Designing a minibinder against an abasic site processing protein

The surface this binder covers includes the target's N-terminal strand, the largely hydrophobic strands beside it, a loop and a short helix. The target is an abasic site processing protein from Actinomycetota, possibly a single domain of it.

Target sequence: MVDVMRWGLIPIWSKDPNIGSKMINARSETITEKPSFKGLVPGHRCIIPMSGFYEWNRENPKSKIPYYVNRADGHLMLSAGIWSDSPIVDEARTFSLITRDSVSDLSAIHDRSPVEFSAHDAVEWMSATQAPLELFAPDQQPRFSTVRVSTRVNSVRNNDSDLLREDFPPEDDSGAPTLF

Starting binder, 65 residues: MDPYIVPPDGDGRYYVIRAGEDSAVDVLADALTPSASEARLSPEERERRRRSREVILAELRRQLA

Co-folded model of the target and the binder:
Amino acid sequence: MVDVMRWGLIPIWSKDPNIGSKMINARSETITEKPSFKGLVPGHRCIIPMSGFYEWNRENPKSKIPYYVNRADGHLMLSAGIWSDSPIVDEARTFSLITRDSVSDLSAIHDRSPVEFSAHDAVEWMSATQAPLELFAPDQQPRFSTVRVSTRVNSVRNNDSDLLREDFPPEDDSGAPTLF
Amino acid sequence: MDPYIVPPDGDGRYYVIRAGEDSAVDVLADALTPSASEARLSPEERERRRRSREVILAELRRQLA
Repeated sequence: MVDVMRWGLIPIWSKDPNIGSKMINARSETITEKPSFKGLVPGHRCIIPMSGFYEWNRENPKSKIPYYVNRADGHLMLSAGIWSDSPIVDEARTFSLITRDSVSDLSAIHDRSPVEFSAHDAVEWMSATQAPLELFAPDQQPRFSTVRVSTRVNSVRNNDSDLLREDFPPEDDSGAPTLF
Repeated sequence: MDPYIVPPDGDGRYYVIRAGEDSAVDVLADALTPSASEARLSPEERERRRRSREVILAELRRQLA
């Protein structure tokens, strides 16, 4: 099934939609232990297709360096997620992205990444009777490509605030921001 | 900072794939089916969403082959 969901998981028992802002990510290392997530792992697994994502290297807090990250093989990302019914929001359903420690090329930029699957593993993640948590292992992860993008979007002359939210960063081939 | 993952259709909505009653093929077929809420969109917005679903479906078929 394909659904439109809100990013930022709101558990079905919650009366406060603002909890979702703290639930955009679910750490794979603790997903079976956290009260908001553990009950969803058996039957509420999903995949979030995406072209790629932006990530900022923040080693120097005064000089954020933007990178575009996508699959090294050029295929669409199939990122692991977990979802909940959320009757208190108009989308009716919400999700979290499952994250892990970054590996390979991404670890030079940022310490976390989405859990990424091949198409075969994505089907297994969604449909297996028992949650296949072994798919989170580092040796199962497809490789990422990282490309530094223009810092022109951060220039004062170009009004960088427009590029952070509303008008979307340049769509030159895969302009997609992200936060993990 | 707001997260920036781009849904393939560029409409700012997150399309999420979950197990239905059947295989990855049925999930792909479901991605082509317009929802009732989409009928309230402008013709241009419906066409943009249709194109984005086709891109998703074609990519999933390439990866599953």

The binder lays a strand along the target's N-terminal strand and rests its last helix near target H75, L76 and A119. Each trial makes one substitution in the parent sequence, the best design so far. All structures, and all verdicts on whether binding rises, falls or holds, are computed rather than measured.

Problem: Binder V6, in the N-terminal loop, shares a backbone hydrogen bond with target S51. How does V6E alter recognition of the target?

Solution: Predicted recognition is unchanged, and the parent sequence stays. The pose shifts, leaving E6 just grazing target P177. A new salt bridge from binder R13 to target E91 may offset the lost contacts.

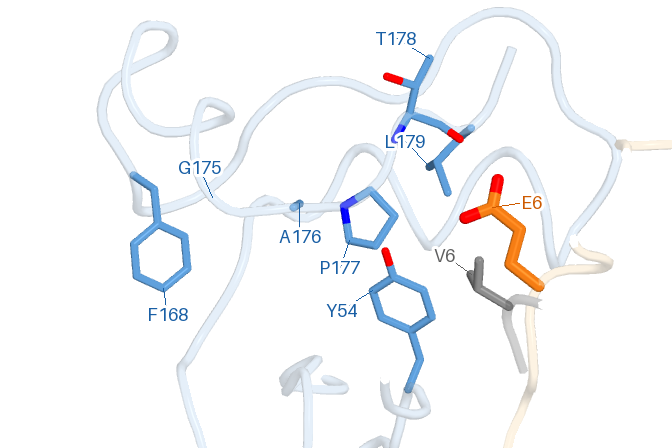
V6E near target Y54, P177 and L179, with the old side chain gray, the new one orange and target residues blue. The close-ups each come from a single predicted structure, whose polar contacts are dashed; only those that persist from model to model count as bonds in the text.

Problem: Binder Y15, in the strand, lies against target V2 and V4. After Y15F, does the binder bind more or less avidly?

Solution: Apparently neither; predicted binding holds, and Y15 stays. The pose moves, but phenylalanine touches both valines, suggesting that the hydroxyl is dispensable.

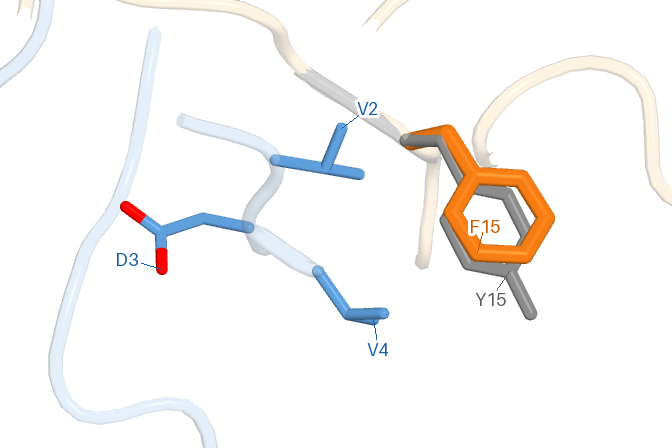
Y15F with target V2, D3 and V4.

Problem: Binder Y4, in the N-terminal loop, touches target W56 and P177. Which way does affinity move with Y4M?

Solution: Nowhere, by prediction, so Y4 remains. Methionine keeps W56, reaches target Y54, V156 and R157, and forms a backbone hydrogen bond with Y54. Losses elsewhere may cancel these gains.

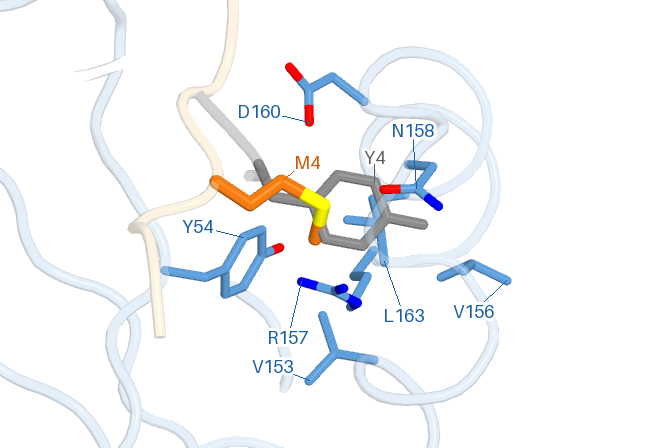
Y4M with target Y54, V156 and R157.

Problem: Binder V16 pairs its backbone with target D3 and sets its side chain against target M5, C46 and F95. Is binding preserved in the V16K variant?

Solution: No, predicted binding is reduced, and the substitution is dropped. No reliable pose emerges to inspect, but a long, charged side chain probably suits this hydrophobic patch poorly.

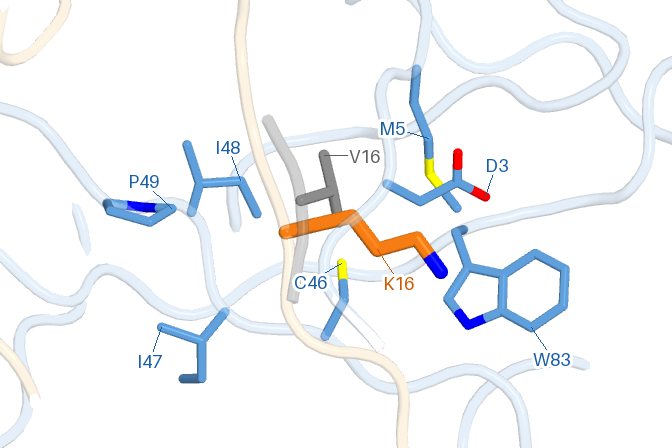
V16K with target D3, M5, C46 and W83.

Problem: Binder V27, in the loop after the strand, only brushes target M1 and V2. What's the binding outcome of V27P?

Solution: A large predicted improvement, and this becomes the parent sequence. In a shifted pose, P27 meets target S127. Binder G12 gains a backbone hydrogen bond with target W7 and binder R13 reaches target E91, while binder V6 loses its bond to target S51. Proline restricts the backbone, so it may hold the loop in a shape that seats the binder better.

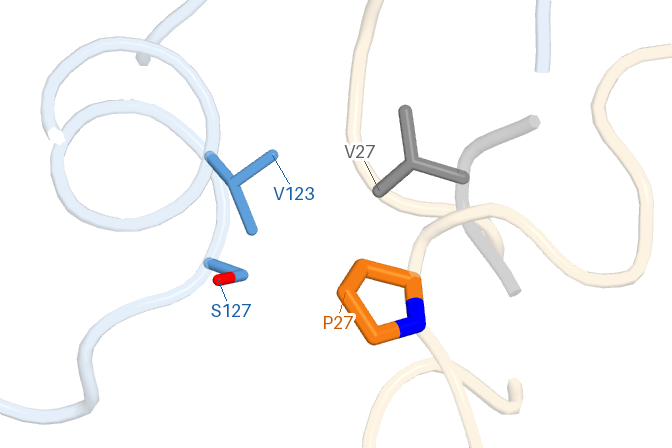
V27P with target V123 and S127, the old binder overlaid on the new pose.

Problem: Binder V6 now has no lasting contact with the target. How does V6E alter recognition in this setting?

Solution: Predicted recognition improves, and E6 is carried forward. Glutamate makes no lasting contact either, so the reason is unclear, although binder P3, Y15 and L60 gain contacts with target L76, P49 and L78, respectively. A substitution that was neutral in one parent sequence can help in another.

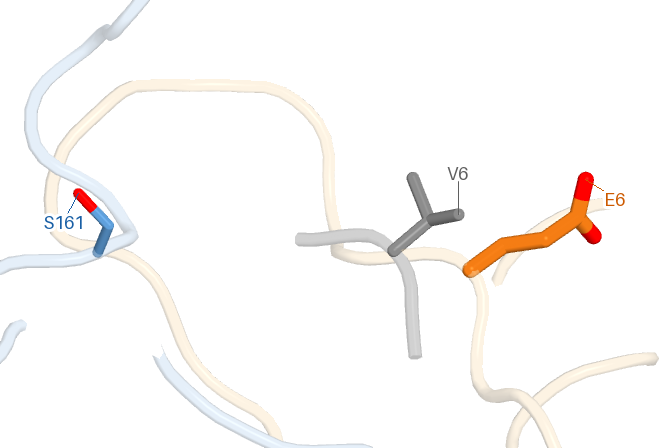
V6E with target S161.

Problem: Binder I17 shares a backbone hydrogen bond with target I47 and nestles against I47, P49 and M126. After I17M, is binding more or less avid?

Solution: Modelled binding looks unchanged, and I17 stays. Methionine keeps all these contacts, so the site seems to accept either hydrophobic shape.

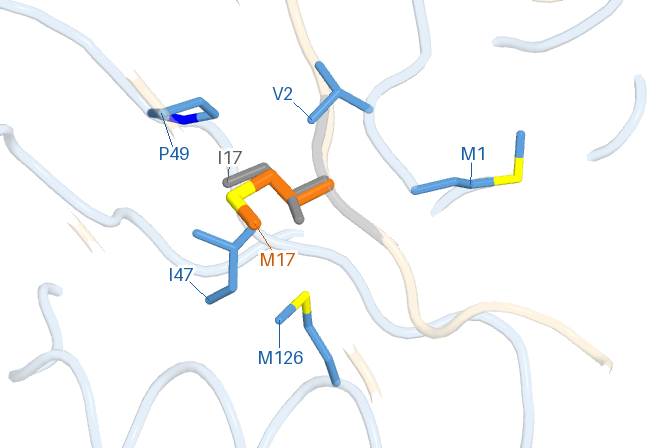
I17M with target I47, P49 and M126.

Problem: Binder R13, at the start of the strand, touches target V4 and forms a salt bridge with target E91. Which way does affinity move with R13L?

Solution: Predicted affinity stays put, and R13 is retained. Leucine touches target V4, R6 and E91 without the charge pairing. The salt bridge may be worth little, or the added packing may replace it.

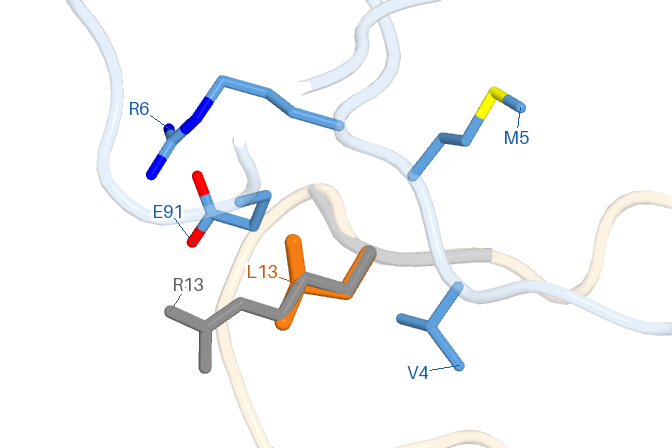
R13L with target V4, R6 and E91.

Problem: Binder Q63, near the end of the last helix, rests against target H75 and A119. Is binding preserved with Q63K?

Solution: No, predicted binding falls sharply, and Q63 stays. Lysine touches target H120 instead, the pose shifts, and binder P3 and I5 lose contacts with target L76, P49 and S51. A long, positive side chain may be unable to settle beside H75.

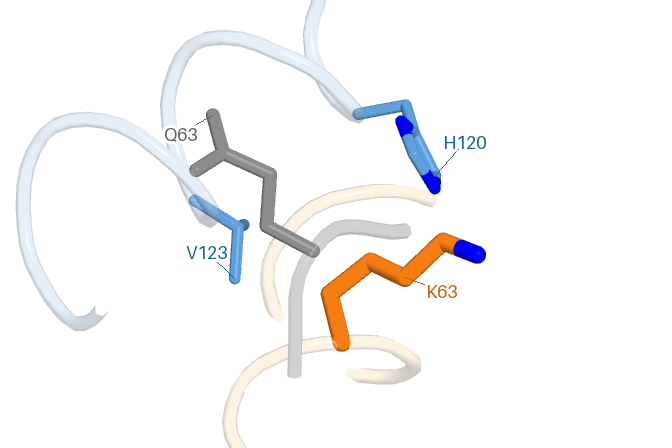
Q63K with target H120 and V123, the old binder overlaid on the new pose.

Problem: What's the binding outcome of Q63N, at the same position beside target H75 and A119?

Solution: No meaningful shift is predicted, so the parent sequence stands. Asparagine gives up A119 but hydrogen bonds to H75, while binder E59 loses its hydrogen bonds to target H75 and L76. A neutral amide of either length seems to fit.

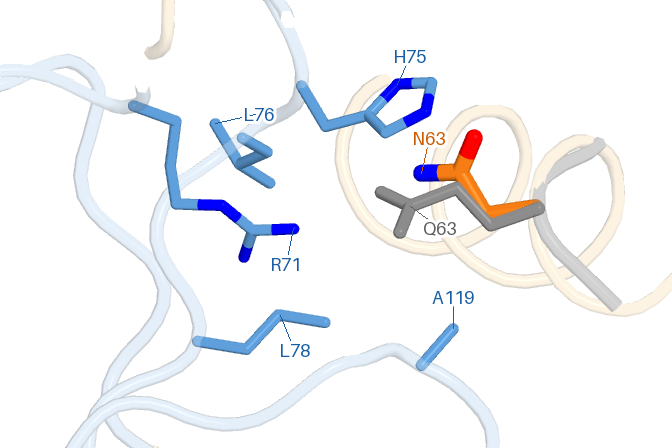
Q63N with target H75, L76 and A119.

Problem: Binder R62, in the same helix, only skims target H75. How does R62N alter recognition?

Solution: Recognition is predicted to hold, and R62 remains. Asparagine is just as marginal to the interface, which probably explains the tolerance.

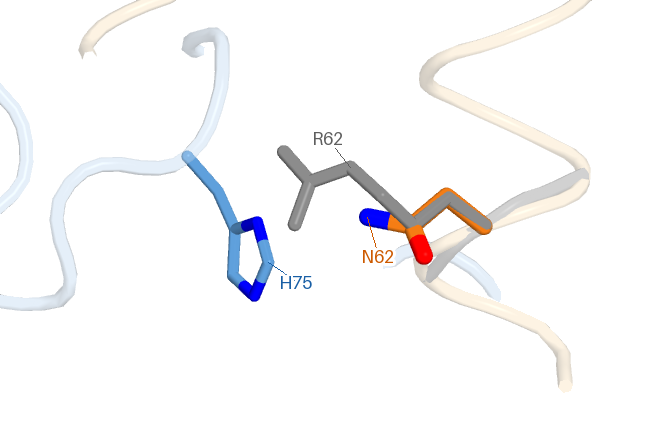
R62N with target H75.

Problem: Binder R49, earlier in that helix, leans on target V4. After R49L, does the binder bind more or less avidly?

Solution: Less avidly, the prediction suggests, so R49 stays. Leucine touches target V2 instead, and binder I5, Y15 and L64 lose contacts with target M50, P49 and V123, respectively. Arginine's reach may help position the helix over the paired strands.

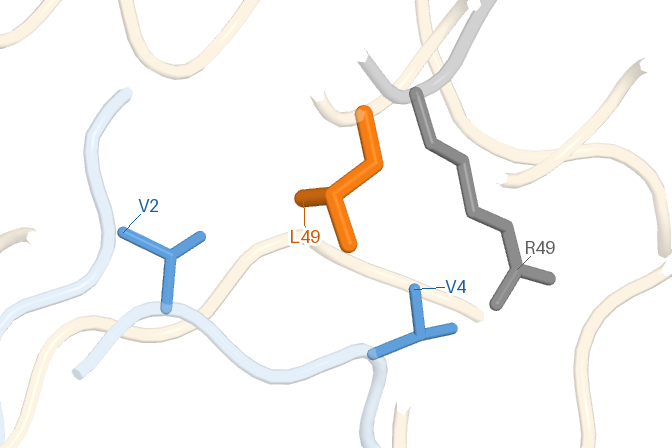
R49L with target V2 and V4.

Problem: Binder V16 still sits against target M5, C46 and F95. Which way does affinity move with V16I?

Solution: Computed affinity stays level, and valine is kept. Isoleucine preserves these contacts and the backbone bond to target D3, and adds target I48. There seems to be room for a slightly larger β-branched residue, but no reward.

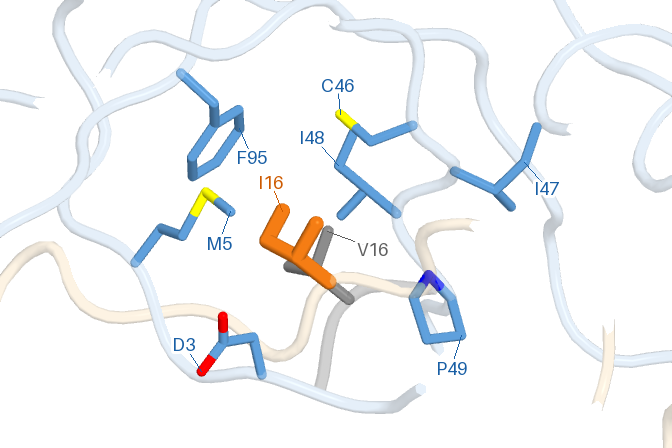
V16I with target M5, C46, I48 and F95.

Problem: Binder A31, in the same loop as P27, makes only glancing contact with target M1 and V2. Is binding preserved in the A31V variant?

Solution: Preserved and improved, by prediction, giving a new parent sequence. Valine sits against target V2, plausibly filling hydrophobic space that alanine leaves open. Binder R62 also settles against target H75, and binder Q63 hydrogen bonds to the backbone of target L76.

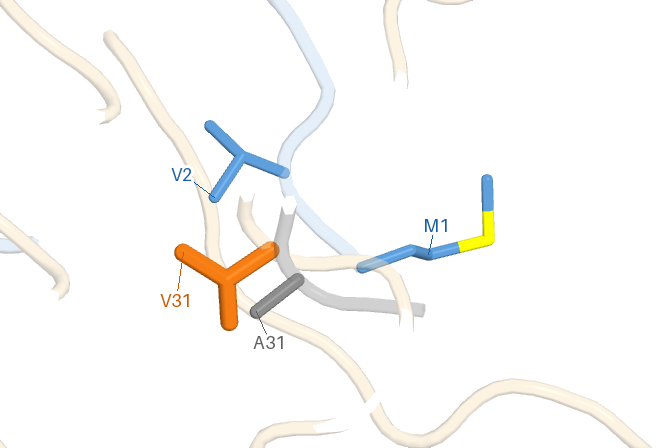
A31V with target M1 and V2.

Problem: Binder E59, in the last helix, touches target L76 and hydrogen bonds to its backbone and to target H75. What's the binding outcome of E59Y?

Solution: A predicted reduction, so E59 stays. Tyrosine keeps the hydrogen bonds and lies against H75, but binder P3, R62 and Q63 all lose contact with that histidine. The bulky ring may crowd them out.

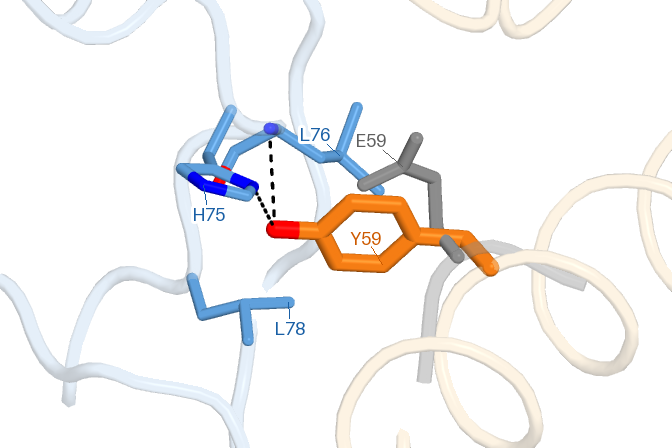
E59Y with target H75, L76 and L78.

Problem: How does V16M, at the binder position facing target M5, C46 and F95, alter recognition?

Solution: Predicted recognition worsens, and the substitution is discarded. Methionine keeps the backbone bond, M5 and C46, but trades F95 for target D3 and W83. Taken with lysine and isoleucine, this suggests that the site wants a compact, β-branched side chain, the kind that also favors strands.

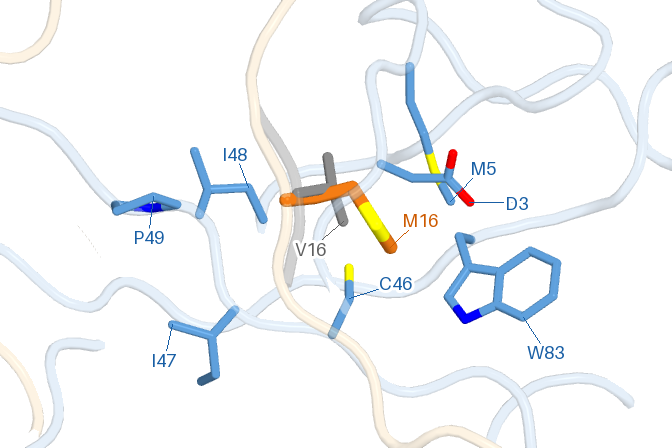
V16M with target D3, M5, C46 and W83.

The best design overall is V6E/V27P/A31V. It is predicted to bind far better than the starting binder, and its interface is modelled with confidence.

Final sequence: MDPYIEPPDGDGRYYVIRAGEDSAVDPLADVLTPSASEARLSPEERERRRRSREVILAELRRQLA

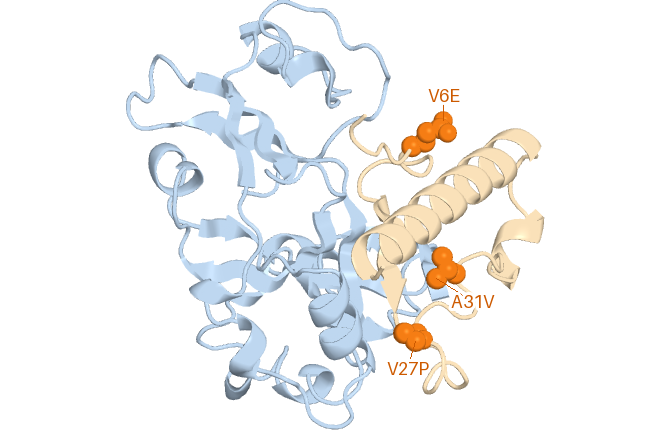
The final complex, with the target pale blue, the binder pale orange and the side chains that differ from the start as orange spheres.

The predictions favor a binder whose residues 12 to 18 run along target M1 to W7, held by backbone hydrogen bonds. On the binder, they favor valine or isoleucine at 16, an aromatic ring at 15 and a hydrophobic residue at 17, facing target I47, P49 and M126. Around that strand, they favor proline at 27, valine at 31 against target V2 and, once the proline is present, glutamate at 6.

In the binder's last helix, the predictions favor arginine at 49 over target V4, with glutamate at 59 and a neutral amide at 63 beside target H75 and L76. Binder positions 4, 13 and 62 tolerate the substitutions tried. The predictions argue against lysine or methionine at 16, leucine at 49, tyrosine at 59 and, most strongly, lysine at 63.